The target is a bacterial CHRD domain-containing protein.

Target sequence: MKRLILFAMLGCAPIAGAWAQTPNNEFIGNLRGANEVPALSTTAKGEFRSYVYNGTLRFKLSYGRLEGSVTQAHIHLGQPAVNGGIAVWLCSNMASPPTPPGVMPCPPAPATITGIITPNMVVGPAAQGLAPGEFNELIRSMLKGITYANVHSDLFPGGEARGKVNPP

Starting binder sequence: GTILSVIVNRLADGSLEIIVDYEDDSDDDDPNDVNPPMSKNADGTYTFFFLFDDGDTSVTTVRPN

Predicted complex (target, then binder):
């Protein structure tokens, strides 16, 4: 048995020079065509930023410079250089099904969207051992760096901009 | 590695002291030695996401003392 003692200084307003710090609860990804599998030579760029709060994942996704027209965006379970299944839908302009009910549309690029991922929005992928609703397992996967954010377009249906999602 | 317990103490200056007891099944298999990702919950509890050097993970929710 070992013991670790940590200290967390949260939300301090600097009256006496105390530092203001957000919790270590962020997961971030920088989306590029070069990260697609296979790699794409595109002008596309995006950014996924998120944080865990109250059993949910609060996110902001931005995307621009797409050569195609955006169709959908997801979080996938897959390590770099591997295509994995959809874990969460961030936005979609595609039919329902397969788009889950309540998924917001993707605005035309350039765009920034925000949303809240609740446990019931985690759809899998069950074939990769992530059961529907397993929010904490999704967060564990993000912590391990085995998830990615992906923006798809009509020109590149398999994805046009992709980035590994992990802590900063 | 394995998380055995997490205790969160609220200190007088408003900071948190986090005491983690764990088992290590190899040398250098310590949990995150930088503050682990954590989420403050609306009910006043905190959820911690631990990553060991061997890739094991754990999720623990505790109420501060």
């Amino acid at each position: 048995m070992k013991r670790l003692i940590l200290f967390a200084m949260l939300g301090c307003a600097p009256i006496a020079g105390a530092w203001a710090q957000t919790p270590n609860n962020e997961f971030i990804g920088n989306l590029r065509g070069a990260n697609e599998v296979p790699a794409l030579s595109t002008t596309a760029k995006g950014e996924f930023r998120s944080y865990v709060y109250n059993g949910t994942l609060r996110f902001k996704l931005s995307y621009g410079r797409l050569e195609g027209s955006v169709t959908q965006a997801h979080i996938h379970l897959g390590q770099p250089a591997v295509n994995g299944g959809i874990a969460v839908w961030l936005c979609s302009n595609m039919a329902s099904p397969p788009t889950p009910p309540g998924v917001m549309p993707c605005p035309p690029a350039p765009a920034t969207i925000t949303g809240i991922i609740t446990p019931n929005m985690v759809v899998g992928p069950a074939a990769q051992g992530l059961a529907p609703g397993e929010f904490n397992e999704l967060i564990r996967s993000m912590l391990k760096g085995i998830t990615y954010a992906n923006v798809h377009s009509d020109l590149f249906p398999g994805g046009e901009a992709r980035g590994k999602v992990n802590p900063p | 590695g394995t998380i055995l317990s997490v205790i969160v103490n609220r200190l007088a200056d408003g900071s948190l002291e986090i005491i983690v007891d764990y088992e290590d099944d190899s040398d250098d298999d310590d949990p995150n030695d930088v503050n682990p990702p954590m989420s403050k919950n609306a009910d006043g509890t905190y959820t911690f996401f631990f990553l060991f050097d061997d890739g094991d993970t754990s999720v623990t929710t505790v109420r501060p003392n």

All structures and outcomes here are computed predictions, assessed at the binding interface, and none is measured.

The first variant changes the binder's phenylalanine 50 to histidine, and predicted affinity falls. A more polar ring replaces a hydrophobic one in strand 4, but neither design docks reliably, so contacts cannot explain the drop.

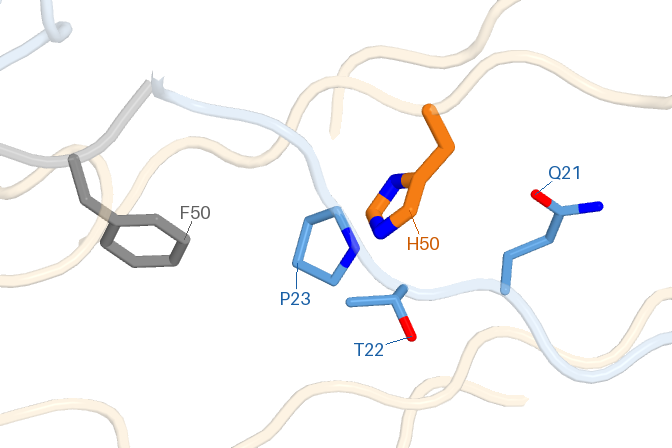
Phenylalanine 50 to histidine near target Gln21, Thr22 and Pro23, with the old binder overlaid on the new pose (old side chain gray, new orange, target residues blue). Here and below, any dashes link polar atoms that lie close in one sampled model; some don't hold up in repeat predictions, and the text doesn't count them.

Mutating leucine 11 to methionine, phenylalanine 49 to leucine and glycine 55 to glutamine weakens the modelled interaction. These sites lie in strands 1, 4 and 5. The binding mode remains uncertain, offering no explanation, and the starting design stays.

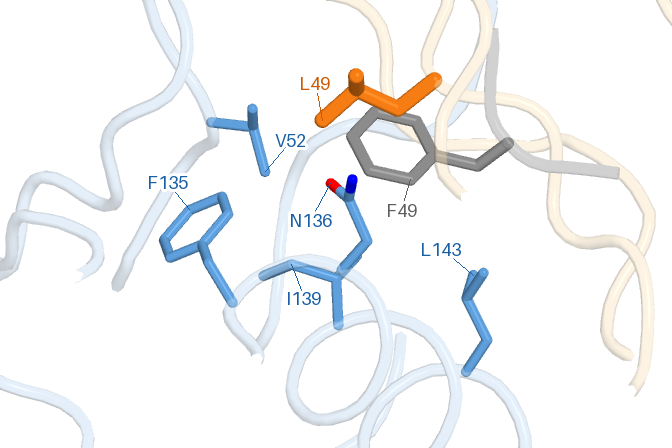
Phenylalanine 49 to leucine, with target Val52, Asn136, Ile139 and Leu143.

Proline 31 to isoleucine, lysine 40 to glutamine and serine 58 to alanine are together predicted to be beneficial, making this the best design so far. A defined pose appears. Gln40, in strand 3, rests against the target's Tyr53 and forms a backbone hydrogen bond with its Asn54. Ile31, in a loop, only grazes target Leu4, as Ala58 in strand 5 does target Arg140. Gln40 has the fullest contacts, but its contribution is not isolated.

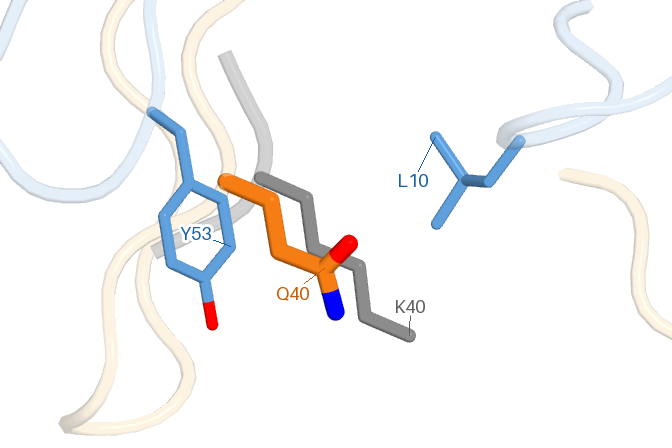
Lysine 40 to glutamine, with target Leu10 and Tyr53.

With aspartate 30 to asparagine and tyrosine 46 to arginine, predicted affinity falls sharply. The pose is no longer dependable. Before, the loop residue Asp30 lies against target Lys2, and Tyr46 in strand 4 against target Leu10. Removing a negative charge beside a lysine and putting a positive one beside a leucine could both be costly.

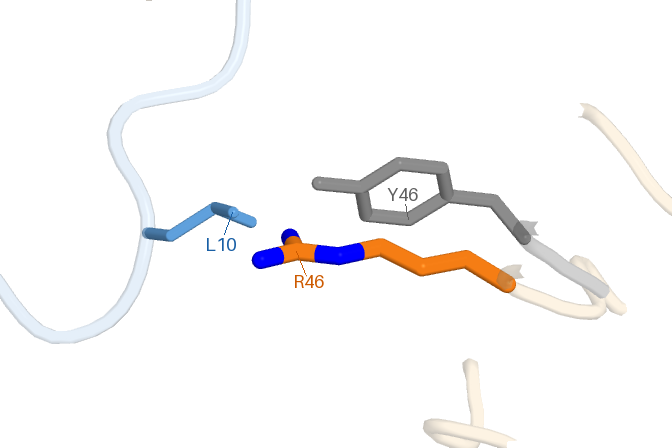
Tyrosine 46 to arginine beside target Leu10, with the variant overlaid on the earlier pose.

A variant carrying leucine 11 to tyrosine and leucine 51 to tyrosine scores far below the best design so far. The leucines make nonpolar contacts, Leu11 with the target's Phe7 and Leu51 with its helical Leu143. Larger rings tipped with hydroxyls may fit these places poorly, and the model cannot settle on a placement.

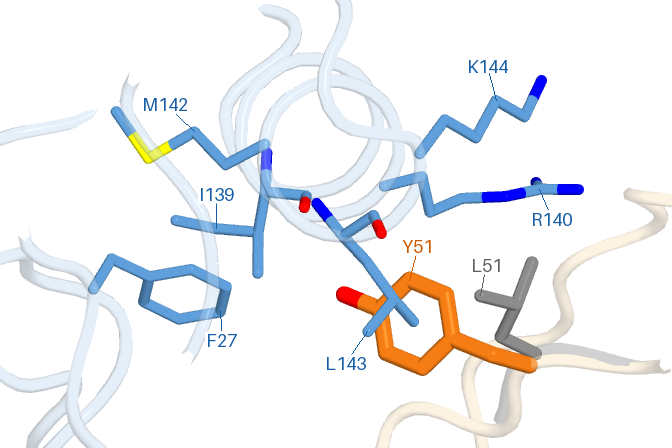
Leucine 51 to tyrosine, overlaid on the earlier pose, with target Phe27, Ile139, Arg140 and Leu143.

Leucine 16 to valine, on its own, decreases predicted affinity. Leu16 in strand 2 pairs its backbone with target Ala8 and lays its side chain on target Leu10. With valine the docking becomes uncertain. Since valine can make the same backbone bond, leucine's reach and shape probably matter.

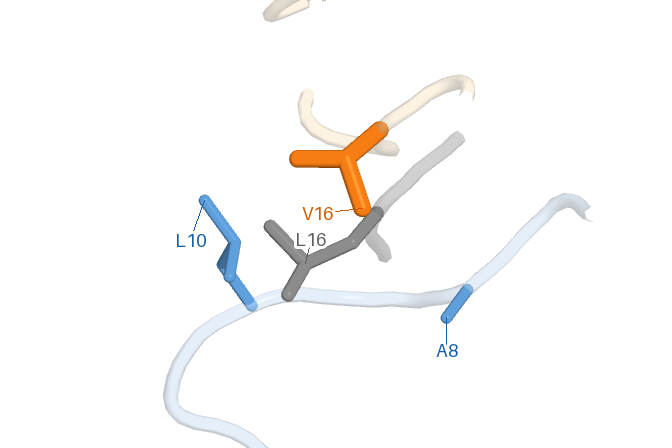
Leucine 16 to valine, with target Ala8 and Leu10.

The modelled interaction gets weaker with proline 36 to threonine and phenylalanine 49 to isoleucine. Pro36 in strand 3 sits against target Leu6, and Phe49 against Asn136 and Ile139 of the target's helix. The variant has no clear pose, perhaps because it brings a hydroxyl to a leucine, or because it gives up the broad ring at the helix.

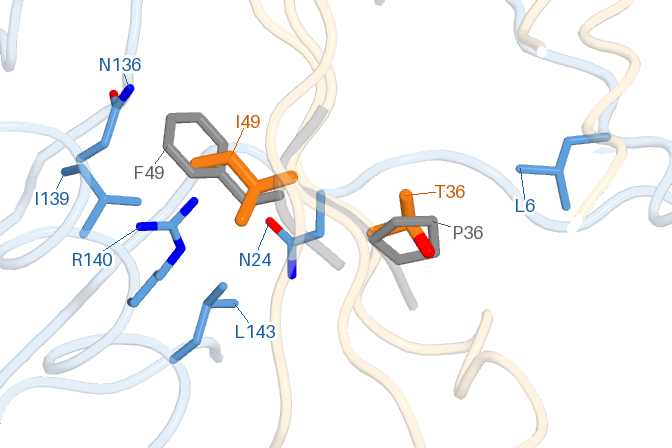
Phenylalanine 49 to isoleucine and proline 36 to threonine, with target Leu6, Asn24, Asn136 and Ile139.

Asparagine 41 to histidine with alanine 42 to glycine is predicted to be deleterious. Both original residues engage target Asn54, Asn41 by packing from strand 3 and Ala42 through a backbone hydrogen bond from the adjoining loop. A bulkier ring or a more flexible backbone may disturb this arrangement, and the pose becomes doubtful.

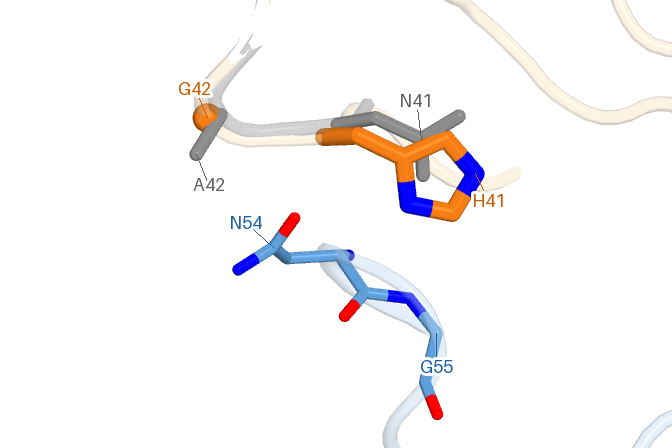
Asparagine 41 to histidine and alanine 42 to glycine, overlaid on the earlier pose, with target Asn54 and Gly55.

Predicted affinity drops steeply for leucine 16 to tryptophan, glutamine 40 to methionine and valine 59 to proline. The original residues meet the target at Leu10, Tyr53 and Arg140, respectively, and the variant has no trustworthy placement. Tryptophan may be too bulky, methionine lacks the polar amide, and proline removes a backbone hydrogen-bond donor from strand 5. Their effects cannot be separated.

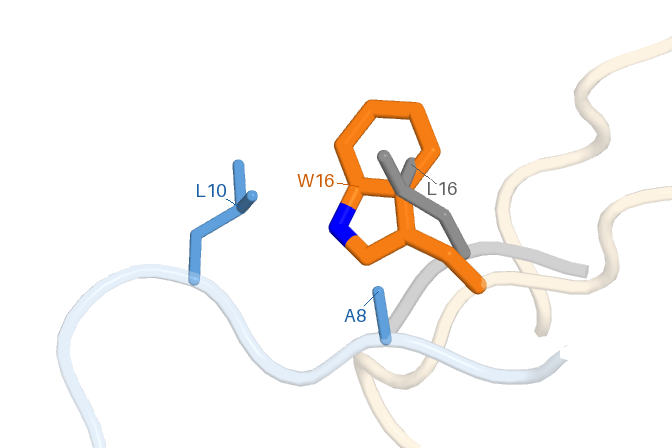
Leucine 16 to tryptophan, overlaid on the earlier pose, with target Ala8 and Leu10.

Changing aspartate 13 to threonine, aspartate 21 to asparagine and phenylalanine 49 to methionine makes the modelled interaction much weaker. Asp13, in a loop, only skims target Met9 and Ile15, but Asp21 in strand 2 forms a salt bridge with target Arg3, which neutral asparagine cannot keep. That loss, or the loss of the ring against target Ile139, may explain why the docking becomes unreliable.

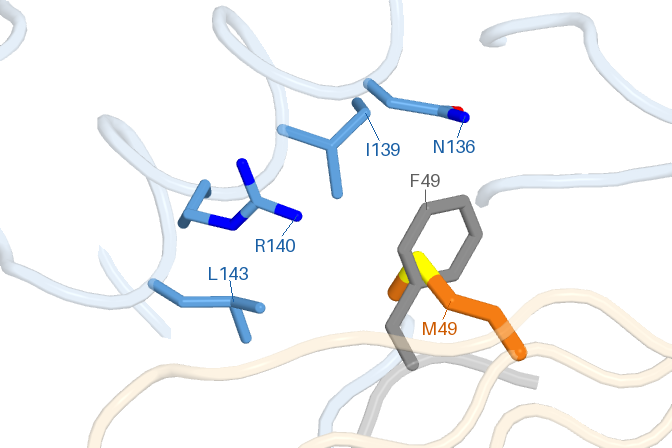
Phenylalanine 49 to methionine, with target Asn136, Ile139, Arg140 and Leu143.

Serine 39 to threonine plus alanine 58 to glutamate scores below the best design so far. Ser39 in strand 3 fits against target Val52 and hydrogen-bonds to the backbone of target Asn54, where an extra methyl may crowd it. Glutamate might seem suited to the nearby target Arg140, but the pose is too uncertain to show any pairing.

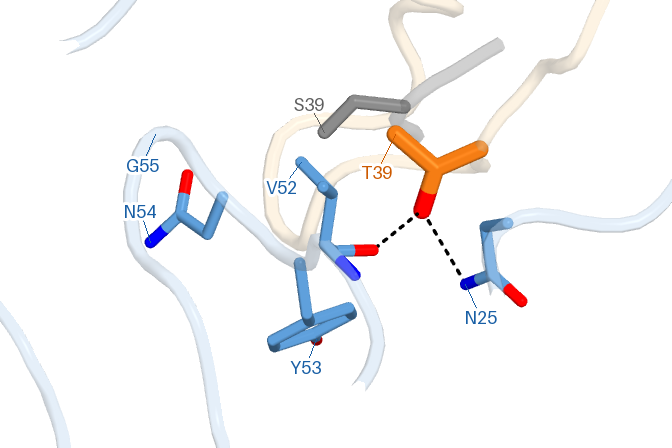
Serine 39 to threonine, with target Asn25, Val52, Tyr53 and Asn54.

For glutamate 23 to phenylalanine and proline 36 to glutamine, predicted affinity decreases greatly. Glu23 in strand 2 has only a glancing contact with target Met1, whereas Pro36 packs against target Leu6. No firm pose remains. As with threonine, a polar group at 36 may suit that leucine poorly, although the new phenylalanine could also be responsible.

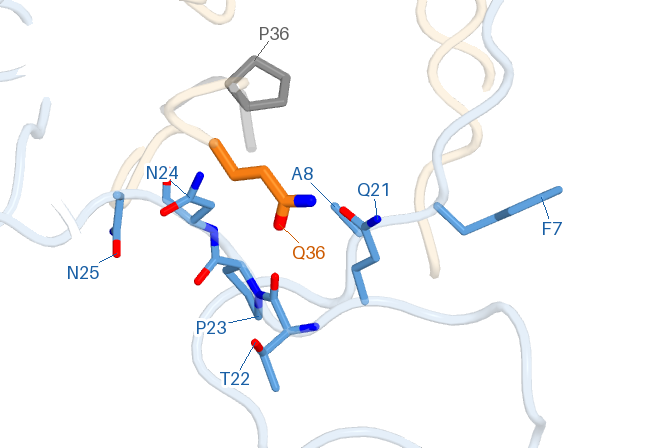
Proline 36 to glutamine, overlaid on the earlier pose, with target Phe7, Ala8, Pro23 and Asn24.

Leucine 16 to aspartate, phenylalanine 50 to leucine and glycine 55 to leucine lower predicted affinity. Phe50 and Gly55 only brush target Leu143 and Lys144, while Leu16 is firmly engaged. A charge facing target Leu10 is thus a plausible reason for the ill-defined pose.

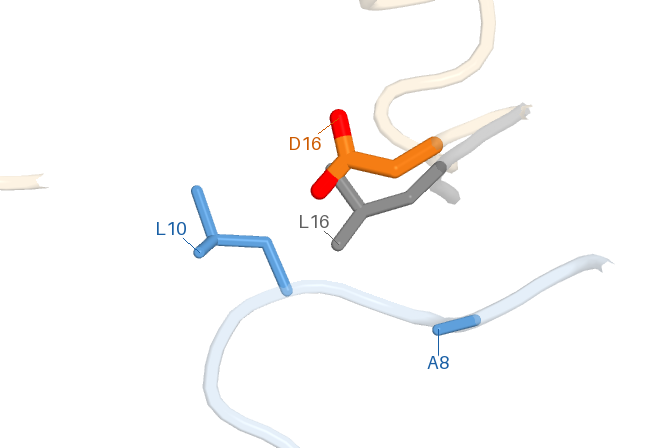
Leucine 16 to aspartate, with target Ala8 and Leu10.

Threonine 57 to leucine strengthens the modelled interaction and is carried forward. Thr57 in strand 5 hydrogen-bonds to target Arg140 and lies against it and target Lys144. Leucine gives up those bonds and packs against target Asn136 and Arg140. Elsewhere, the binder's Gly55 gains a backbone hydrogen bond to Arg140 and its Met38 reaches target Ala8, while its Val59 loses contact with Arg140. The benefit may come from this wider resettling as much as from leucine itself.

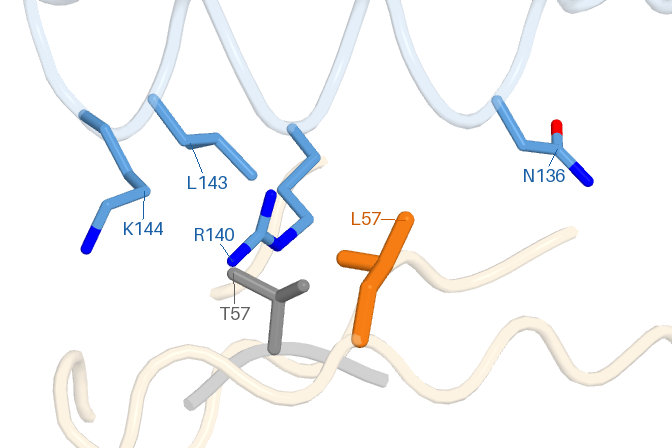
Threonine 57 to leucine, with target Asn136, Arg140, Leu143 and Lys144.

Predicted affinity rises with proline 37 to valine and tyrosine 46 to phenylalanine, and both mutations join the best design so far. Val37 keeps proline's contact with target Leu143 and adds target Phe27. Phe46 still covers target Leu10, so the hydroxyl appears dispensable. The binder's Pro36 gains a backbone bond with target Asn24, its Ile18 meets target Pro23 and its Phe49 meets target Val52, though Ser39 loses its bond to target Asn54. Valine favors extended structure and may help strand 3 lie along the target.

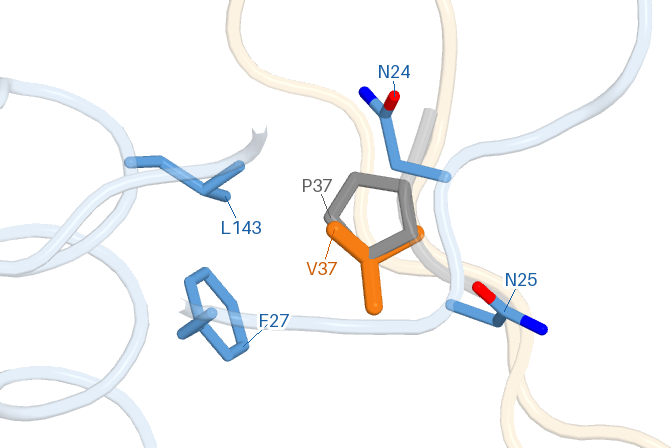
Proline 37 to valine, with target Asn24, Asn25, Phe27 and Leu143.

Combining aspartate 21 to proline with phenylalanine 49 to leucine is predicted to be deleterious. Pro21 still touches target Met1 but loses the salt bridge to target Arg3. Leu49 keeps target Ile139 and trades target Val52 for Asn136. The binder's Ser39 and Asn41 also lose hydrogen bonds to the target's backbone. New contacts from binder Tyr22, Val37 and Met38 apparently do not compensate.

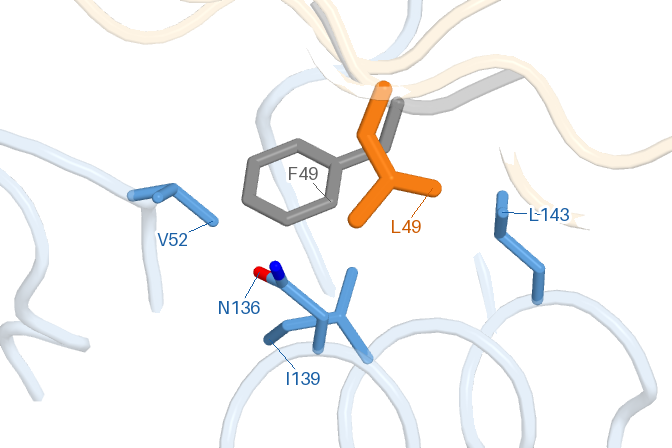
Phenylalanine 49 to leucine, with target Val52, Asn136, Ile139 and Leu143.

The variant with aspartate 13 to lysine and valine 59 to tyrosine scores far below the best design so far. Asp13 and Val59 make only faint contact with target Met9 and Asn136, so the old contacts do little to explain why the pose is lost. The charge reversal or the added bulk beside the target's helix could be the cause.

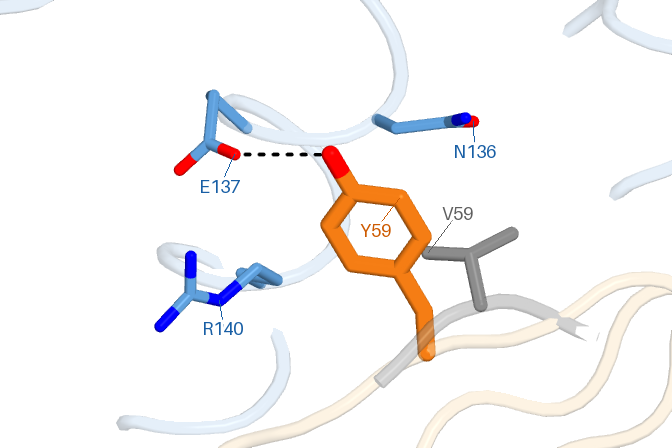
Valine 59 to tyrosine, with target Asn136, Glu137 and Arg140.

Isoleucine 31 to valine with leucine 57 to glutamine brings a large fall in predicted affinity. Neither residue at 31 has a consistent target contact. Gln57 lies against target Arg140 and Lys144, leaving Asn136. The binder's Asn41 loses its bond to target Asn54, and its Phe49 shifts from target Val52 to Asn136. A long polar side chain may suit 57 poorly, but these modest shifts do not account for the size of the fall.

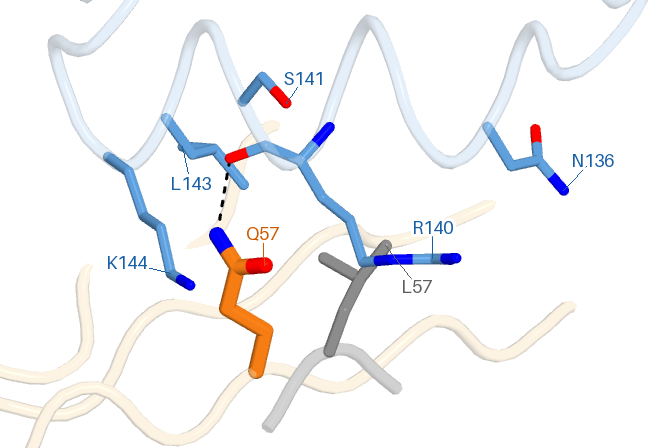
Leucine 57 to glutamine, with target Asn136, Arg140, Leu143 and Lys144.

Proline 36 to valine and leucine 57 to threonine increase predicted affinity, and both are kept. Val36 preserves the contact with target Leu6, though not proline's backbone bond with target Asn24. Thr57 returns to target Arg140 and Lys144. The binder's Asp28 gains a backbone bond to target Lys2, and its Val37 moves from target Leu143 toward Asn25. Asn41 and Phe49 change just as they do in the Gln57 variant, so those shifts cannot decide the outcome. Since leucine outscores threonine in the earlier background, the nonpolar, strand-favoring Val36 is the likelier source of the gain, though it is not tested alone.

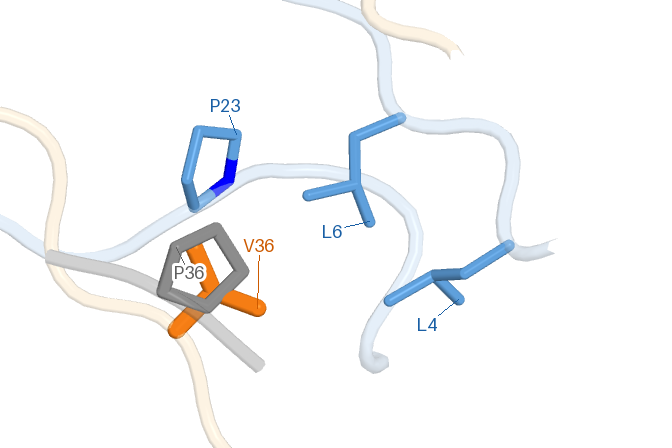
Proline 36 to valine, with target Leu4, Leu6 and Pro23.

This variant is the best overall, with a confidently modelled interface and far higher predicted affinity than the start. It differs from the starting binder at Ile31, Val36, Val37, Gln40, Phe46 and Ala58.

Final binder sequence: GTILSVIVNRLADGSLEIIVDYEDDSDDDDINDVNVVMSQNADGTFTFFFLFDDGDTAVTTVRPN

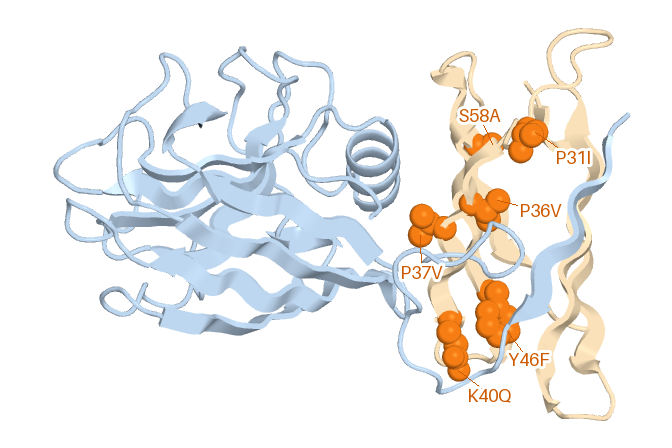
The final complex, with the target pale blue, the binder pale orange and the side chains that differ from the start as orange spheres.

The predictions favor a binder that pairs its strands with the target's backbone. Binder Leu16, Ile18, Val20 and Tyr22 bond to target Ala8, Leu6, Leu4 and Lys2, while binder Met38 and Gln40 bond to target Asn24 and Asn54. Acidic side chains at binder positions 21, 24 and 33 complement the target's Arg3 and Lys2.

Fitted nonpolar side chains are favored elsewhere: leucine at 16 and an aromatic ring at 46 against target Leu10, and valines at 36 and 37 against target Leu6 and Phe27. The target's helix takes phenylalanine at 49, leucine at 51, and threonine or leucine at 57. Along target Val52 to Asn54, the preferred binder residues remain Ser39, Gln40, Asn41 and Ala42.

The predictions argue against resizing Leu16, placing polar or charged side chains at 16 or 36, putting arginine at 46, removing the charge at 21, replacing the ring at 49, and adding bulk at 11, 51 or 59. Apart from valine at 16, these warnings come from combined mutations, so each is tentative.